Q: What are the starting sequences, and how does the design sit?

A: The target is an inosine/xanthosine triphosphatase from Gammaproteobacteria: MHHVVSATTNPAKIQAILQAFDEIFGEGSCHIESVSVESGVPEQPFGSEETRAGARNRVANARIAQPHADFWVAIEAGIDDGSTFSWVVIESADRRGEARSATPAVA

The starting minibinder is: MNKSEEKVFKVKNRLYIFKELVNILLPDEEAIKILEKYYDKVDEILEEEDLNEKEKEYLRKQAKKMLEEFKEEVQ

In silico complex, binder last:
């Protein structure tokens, strides 16, 4: 059983996290716990740098809130040139992965 | 963000979380193989959601772009 902490309480983001972890570890292998933590940036960050900082801060704060989990995950949505994107940040005990999702195509 | 855009955004985040999770768990060569298999079944993932054909095509392209970017990153 893996303990996965979502640094967001947004249901759609939690579902995205669960679906991805189930694909890796198998359905029923992960327990998702959500925590409400501060991002340290505006509610709708502007630009890639501010959005990445928000995601990193959420993971750091989630890790403080639940220090003994196996993974900490954040998804921070941001705006760049009027288009929505996100940064995803995942930490395990000694590793971090982070990536920016591609900007949605126009209509 | 409207309901349709939220579904697309959710699937896109799912893809990138999977990629980053594989990235931190596995050596590069194994990660590429797993991501290639993930891409091979992407249509099954897209059918799980209530998406129209335009949305599916967009996400299919995003998944391919994600795989290609990862392969370039680790070379």
């Amino acid at each position: 059983m893996h303990h996965v902490v979502s640094a967001t309480t947004n249901p759609a983001k939690i579902q995205a996290i669960l679906q991805a972890f189930d694909e890796i570890f198998g359905e029923g292998s992960c327990h998702i716990e959500s925590v409400s933590v501060e991002s340290g940036v505006p509610e709708q960050p502007f630009g890639s740098e501010e959005t990445r900082a928000g995601a990193r801060n959420r993971v750091a704060n989630a890790r403080i809130a639940q220090p003994h989990a196996d993974f900490w995950v954040a998804i921070e949505a941001g705006i760049d040139d009027g288009s929505t994107f996100s940064w995803v940040v995942i930490e395990s005990a000694d590793r971090r992965g982070e990536a920016r999702s591609a900007t949605p195509a126009v209509a | 963000m409207n309901k349709s855009e939220e579904k697309v955004f959710k699937v896109k985040n799912r893809l990138y979380i999977f990629k980053e999770l594989v990235n931190i768990l596995l050596p590069d060569e194994e990660a590429i193989k797993i991501l290639e298999k993930y891409y091979d079944k992407v249509d099954e993932i897209l059918e799980e959601e209530d998406l129209n054909e335009k949305e599916k095509e967009y996400l299919r392209k995003q998944a391919k772009k994600m795989l290609e970017e990862f392969k370039e990153e680790v070379q």

All structures and binding outcomes here are computed, not measured. The binder's first helix lies between a target helix, which carries Ala16, Ala20, Phe21 and Glu23, and target strands carrying Ser86, Val88 and Ile90. Its other helices touch the edges of the site.

Q: The first trial makes I45V and K54E. Binder Ile45 grazes target Glu23, and Lys54 grazes target Ala107. What happens?

A: The pair is predicted to be neutral, so the starting design stays. Val45 still brushes Glu23, and Glu54 has no lasting contact. Both positions seem too peripheral to matter much.

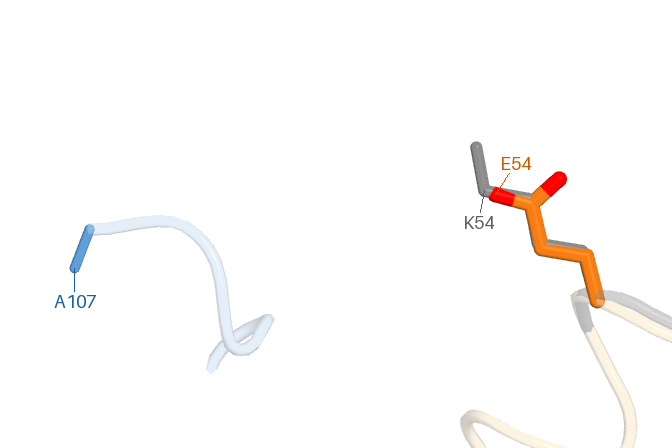
K54E near target Ala107, with the old side chain gray, the new one orange and target residues blue. The close-ups each come from a single predicted structure, whose polar contacts are dashed; some don't hold up in repeat predictions, and the text doesn't count them.

Q: What about K12Q, L21Y and I24L? Binder Lys12 touches target Ser101 and Ala102, Leu21 sits against target Phe21, Ile24, Phe71 and Ile90, and binder Ile24 meets Ile90.

A: The modelled interaction gets much weaker. Gln12 keeps its partners and Leu24 reaches target Arg95 through Gly97, but Tyr21 trades Ile90 for Phe25. Its larger, hydroxyl-bearing ring may fit this hydrophobic patch poorly, though no change is isolated.

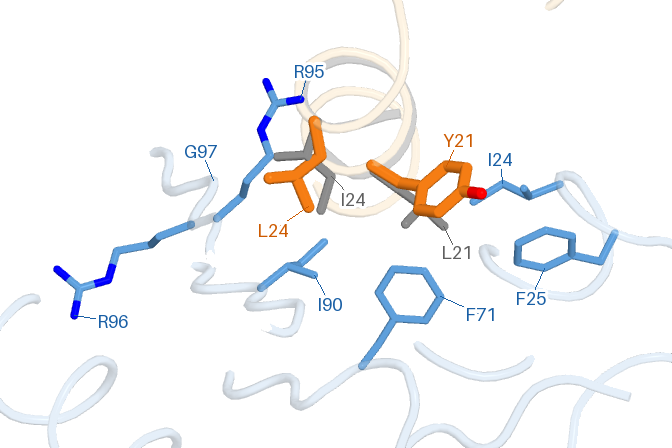
L21Y and I24L with target Ile24, Phe25, Phe71 and Ile90.

Q: Next come I17P and K54G. Binder Ile17 nestles among target Ala16, Ile17, Ala20, Phe21, Ile75, Val88 and Ile90, while Lys54 skims Ala107.

A: The predicted loss is large. The binder shifts, Pro17 retains only Ile75, and Gly54 makes no stable contact. Proline lacks a backbone amide hydrogen, so it probably distorts the helix as well as emptying the pocket.

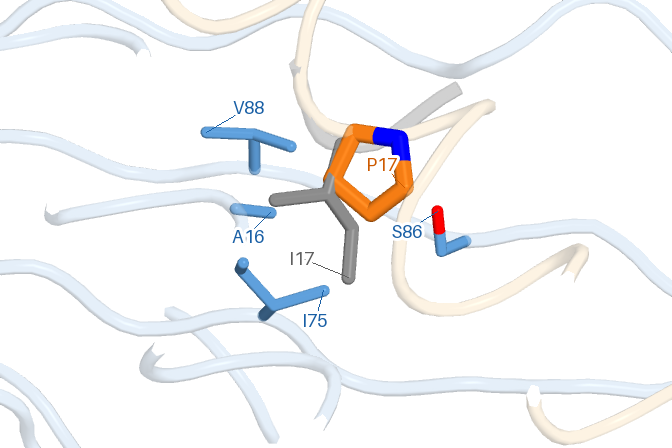
I17P with target Ala16, Ile75, Ser86 and Val88, the old binder laid onto the new pose.

Q: And L25K with K54E? Binder Leu25 rests on target Phe25 and Phe71, and Lys54 is at the fringe.

A: This is predicted to diminish binding. Lys25 keeps Phe71 but loses Phe25. Since K54E was part of a neutral pair earlier, the likelier cause is a charge placed against aromatic rings.

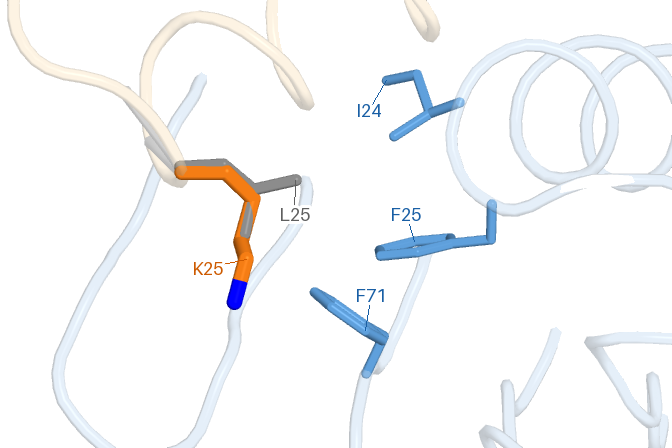
L25K with target Ile24, Phe25 and Phe71.

Q: How do N13R and F18L fare? Binder Asn13 touches target Ile75 and hydrogen-bonds to Ser86, while Phe18 lies on target Glu23 and Ile24.

A: The predicted effect is strongly negative. Arg13 only grazes target Ala12, and Leu18 exchanges Ile24 for Ala20. Arginine may be too long for asparagine's niche, although the lost aromatic ring could also matter.

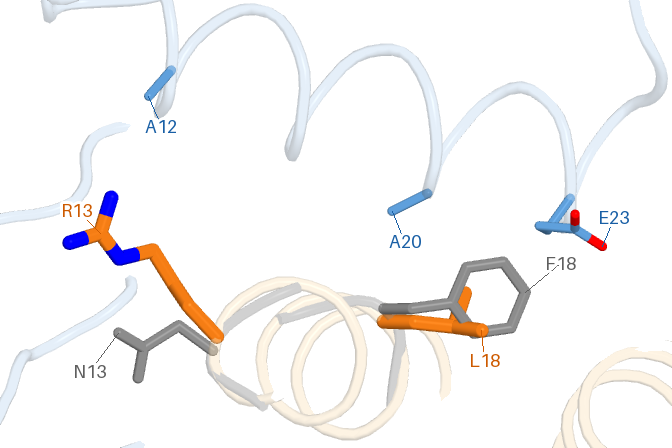
N13R and F18L with target Ala12, Ala20 and Glu23, the old binder laid onto the new pose.

Q: Then come Y16R, E20Y and L21F. Binder Tyr16 covers target Arg100 and Ser101, Glu20 lies along Gly97 to Ala99 and bonds to Glu98's backbone, and Leu21 occupies the hydrophobic patch.

A: The modelled interaction weakens sharply, and the binder cannot be placed reliably. Adjacent new rings might crowd the interface, but there are no dependable contacts to confirm that.

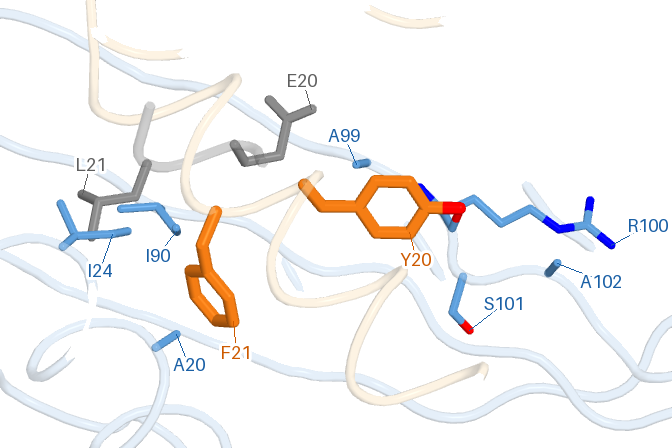
L21F and E20Y with target Ala20, Ile24, Ile90 and Ala99.

Q: What of R14I and I45F? Binder Arg14 lies over target Ala16, Gln19 and Ala20 and forms a salt bridge with Glu23, which Ile45 brushes.

A: They are predicted to be highly deleterious. Ile14 keeps only Ala16 and Gln19, and Phe45 has no settled partner. Binder Lys41 now pairs with Glu23, but that apparently cannot replace arginine's reach and charge.

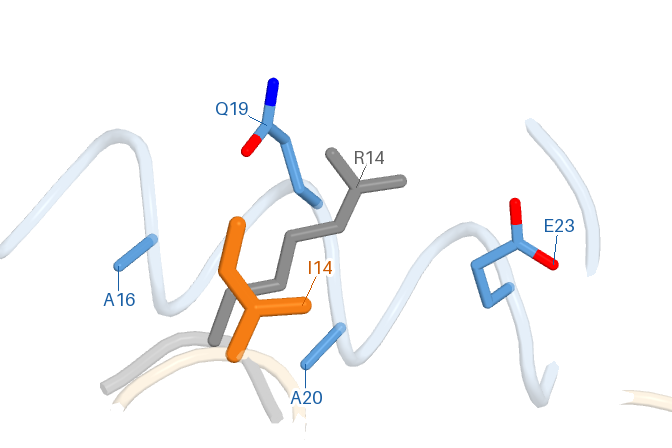
R14I with target Ala16, Gln19, Ala20 and Glu23.

Q: Another trial makes E20L and Y38F. Binder Glu20 bonds to the target's Glu98 backbone, and Tyr38 to target Glu23.

A: A large predicted loss follows. Both hydrogen bonds vanish. Leu20 adds target Val88 and Ile90, yet binder Arg14 loses its salt bridge and binder Ile17 loses target Ile75. Leucine's bulk may unsettle the helix, though the missing hydroxyl could contribute.

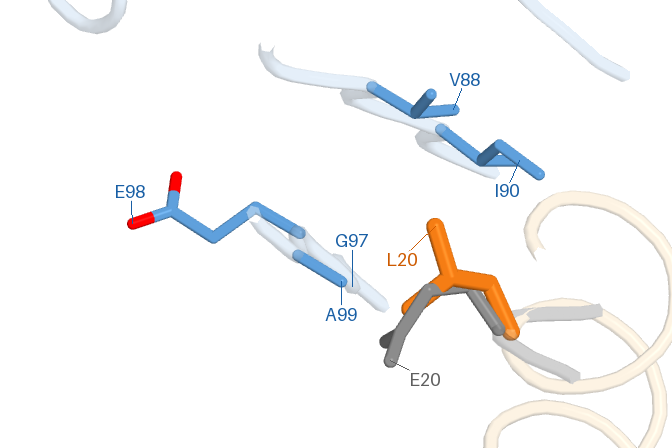
E20L with target Val88, Ile90 and Gly97 to Ala99.

Q: What do L21D and I24D do? Both binder residues touch target Ile90, and Leu21 also meets target Phe21, Ile24 and Phe71.

A: They are predicted to diminish binding severely, leaving no trustworthy pose. Burying carboxylates against a nonpolar surface would strip away their water with little in return.

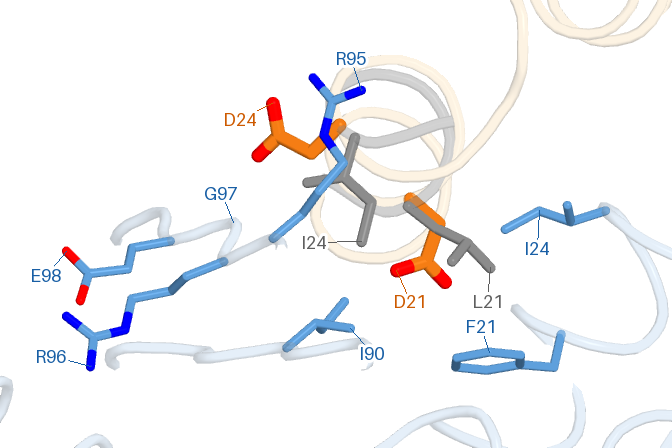
L21D and I24D with target Phe21, Ile24, Ile90 and Arg95.

Q: And I17H with I24Q? Binder Ile17 fills the pocket between the target's helix and strands, and binder Ile24 leans on target Ile90.

A: Here the predicted effect is heavily negative, and the binder's position is uncertain. Both replacements are polar, and histidine's rigid ring probably suits that aliphatic pocket badly.

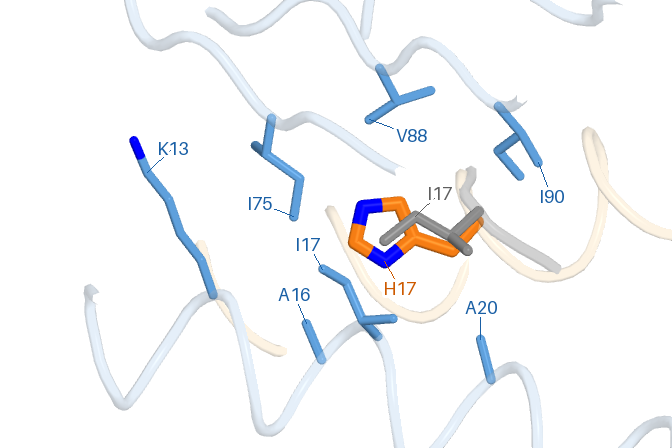
I17H with target Ile17, Ala20, Ile75 and Val88, the variant laid onto the earlier design's pose.

Q: Next are K12R, N23K and V42I. Binder Lys12 touches target Ser101 and bonds to Ala102's backbone, Asn23 skims target Arg95, and Val42 has no regular target contact.

A: The modelled interaction gets stronger, and all three changes carry forward in the best design so far. Arg12 hydrogen-bonds to Ser101 and the backbone of target Thr84, while Lys23 and Ile42 make no persistent target contact. Arginine's branched tip plausibly bridges the two sites, but its contribution is not isolated.

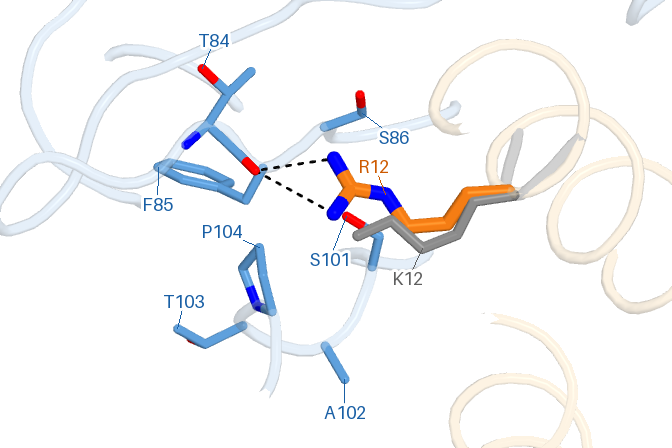
K12R with target Thr84, Ser101 and Ala102.

Q: On that design, what about Y16K, L21E and I24L? Binder Tyr16 touches target Ser101, Leu21 meets target Phe21, Ile24 and Phe71, and binder Ile24 has a backbone bond to Arg95.

A: The predicted loss is steep. Lys16 turns to target Ser86 and Val88, Glu21 swaps Phe71 for Ala20, and Leu24 moves to Phe71 and Ser92. A charge in the hydrophobic patch is a likely cost, echoing L21D.

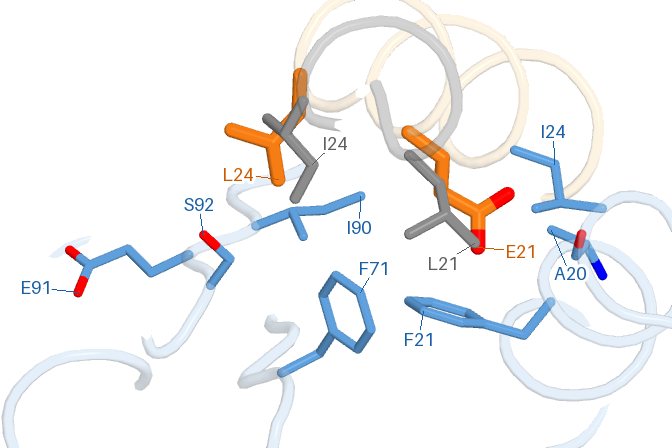
L21E and I24L with target Ala20, Phe21, Phe71 and Ser92.

Q: How about R14K, F18H and L25I? Binder Arg14 pairs with target Glu23, Phe18 covers target Glu23 and Ile24, and Leu25 touches Phe25 and Phe71.

A: The combination is predicted to be deleterious. Lys14 preserves the salt bridge and Ile25 keeps both rings, while His18 retains only Ile24. The smaller, more polar ring may be responsible, but such similar contacts explain little.

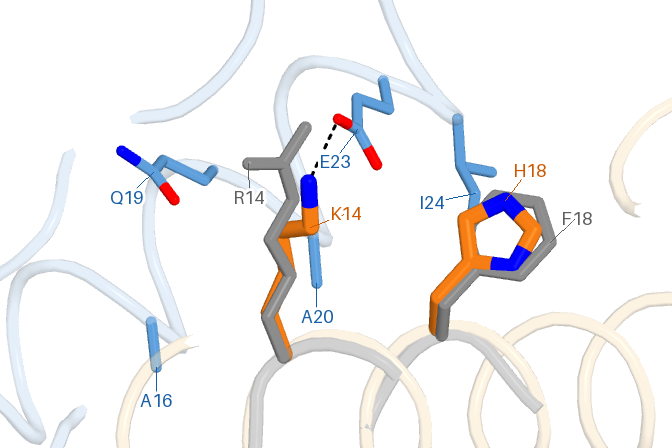
R14K and F18H with target Gln19, Ala20, Glu23 and Ile24.

Q: Then R14E, F18W and E20D? Binder Arg14 and Phe18 both meet target Glu23, and Glu20 bonds to the backbone of target Glu98.

A: The modelled interaction becomes far weaker, with no convincing placement. Glu14 would presumably repel Glu23, while tryptophan's size and aspartate's poor helix propensity might add to the cost.

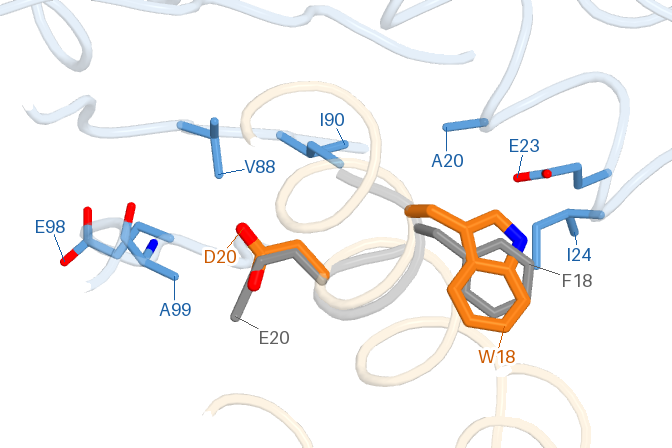
E20D and F18W with target Glu23, Ile24, Ile90 and Glu98, the variant laid onto the earlier design's pose.

Q: What happens with I17V and E20A? Binder Ile17 sits in the pocket by target Ala20, Ile75 and Val88, and Glu20 runs along target Gly97 to Ala99.

A: The pair is predicted to boost binding, and both changes join the best design so far. Val17 keeps most of the pocket, and Ala20 touches target Val88, Ile90 and Glu98. Binder Lys23 takes over the bond to Glu98's backbone, while Tyr16 and Lys19 reach target Ala99. Smaller side chains may let the helix settle closer, though neither change is tested alone.

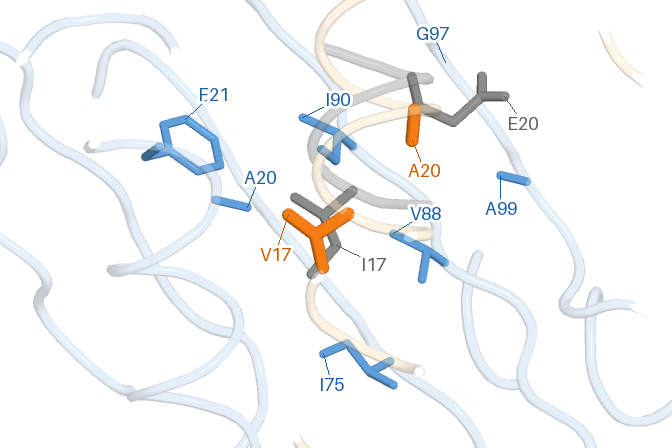
I17V and E20A with target Ala20, Phe21, Val88 and Ile90.

Q: And R12E, A20L and L21V? Binder Arg12 contacts target Thr84 and Ser101, Ala20 faces Val88, Ile90 and Glu98, and Leu21 meets target Phe21, Ile24 and Phe71.

A: The predicted effect is sharply negative. Glu12 loses the Thr84 bond, and Val21 trades Phe71 for Phe25. Leu20 spreads onto Gly97 and Ala99, but binder Val17 loses Ile75 and Val88. As with E20L, leucine may prop the helix away from the pocket.

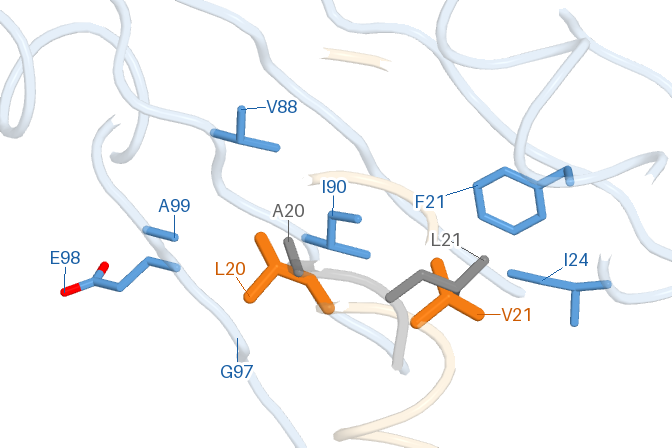
A20L and L21V with target Phe21, Ile24, Val88 and Ile90.

Q: Which design is best overall?

A: It carries K12R, I17V, E20A, N23K and V42I, with a large predicted gain over the start and a confidently modelled interface.

Its sequence is: MNKSEEKVFKVRNRLYVFKALVKILLPDEEAIKILEKYYDKIDEILEEEDLNEKEKEYLRKQAKKMLEEFKEEVQ

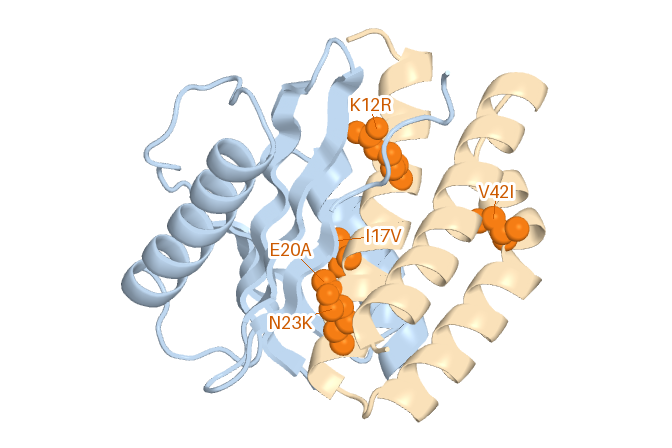
The whole final complex, with the target pale blue, the binder pale orange and side chains that differ from the start as orange spheres.

Q: What does this target want from a binder?

A: The predictions favor one helix with a closely fitted hydrophobic face, although grouped changes leave individual preferences inferred. On the binder, that means Val17 in the central pocket, small Ala20 against the strands, Leu21 and Leu25 on the target's aromatic patch, Phe18 over target Ile24, and binder Ile24 by target Ile90.

Around that core, they favor binder Arg14 pairing with target Glu23, Asn13 bonding to Ser86, Tyr16 lying along Ala99 to Ala102, and Arg12 and Lys23 reaching the target's backbone. They disfavor proline or histidine at binder position 17, bulk at 20, larger rings or a shorter side chain at 21, charges at 21, 24 or 25, and losing the positive charge at 12 or 14.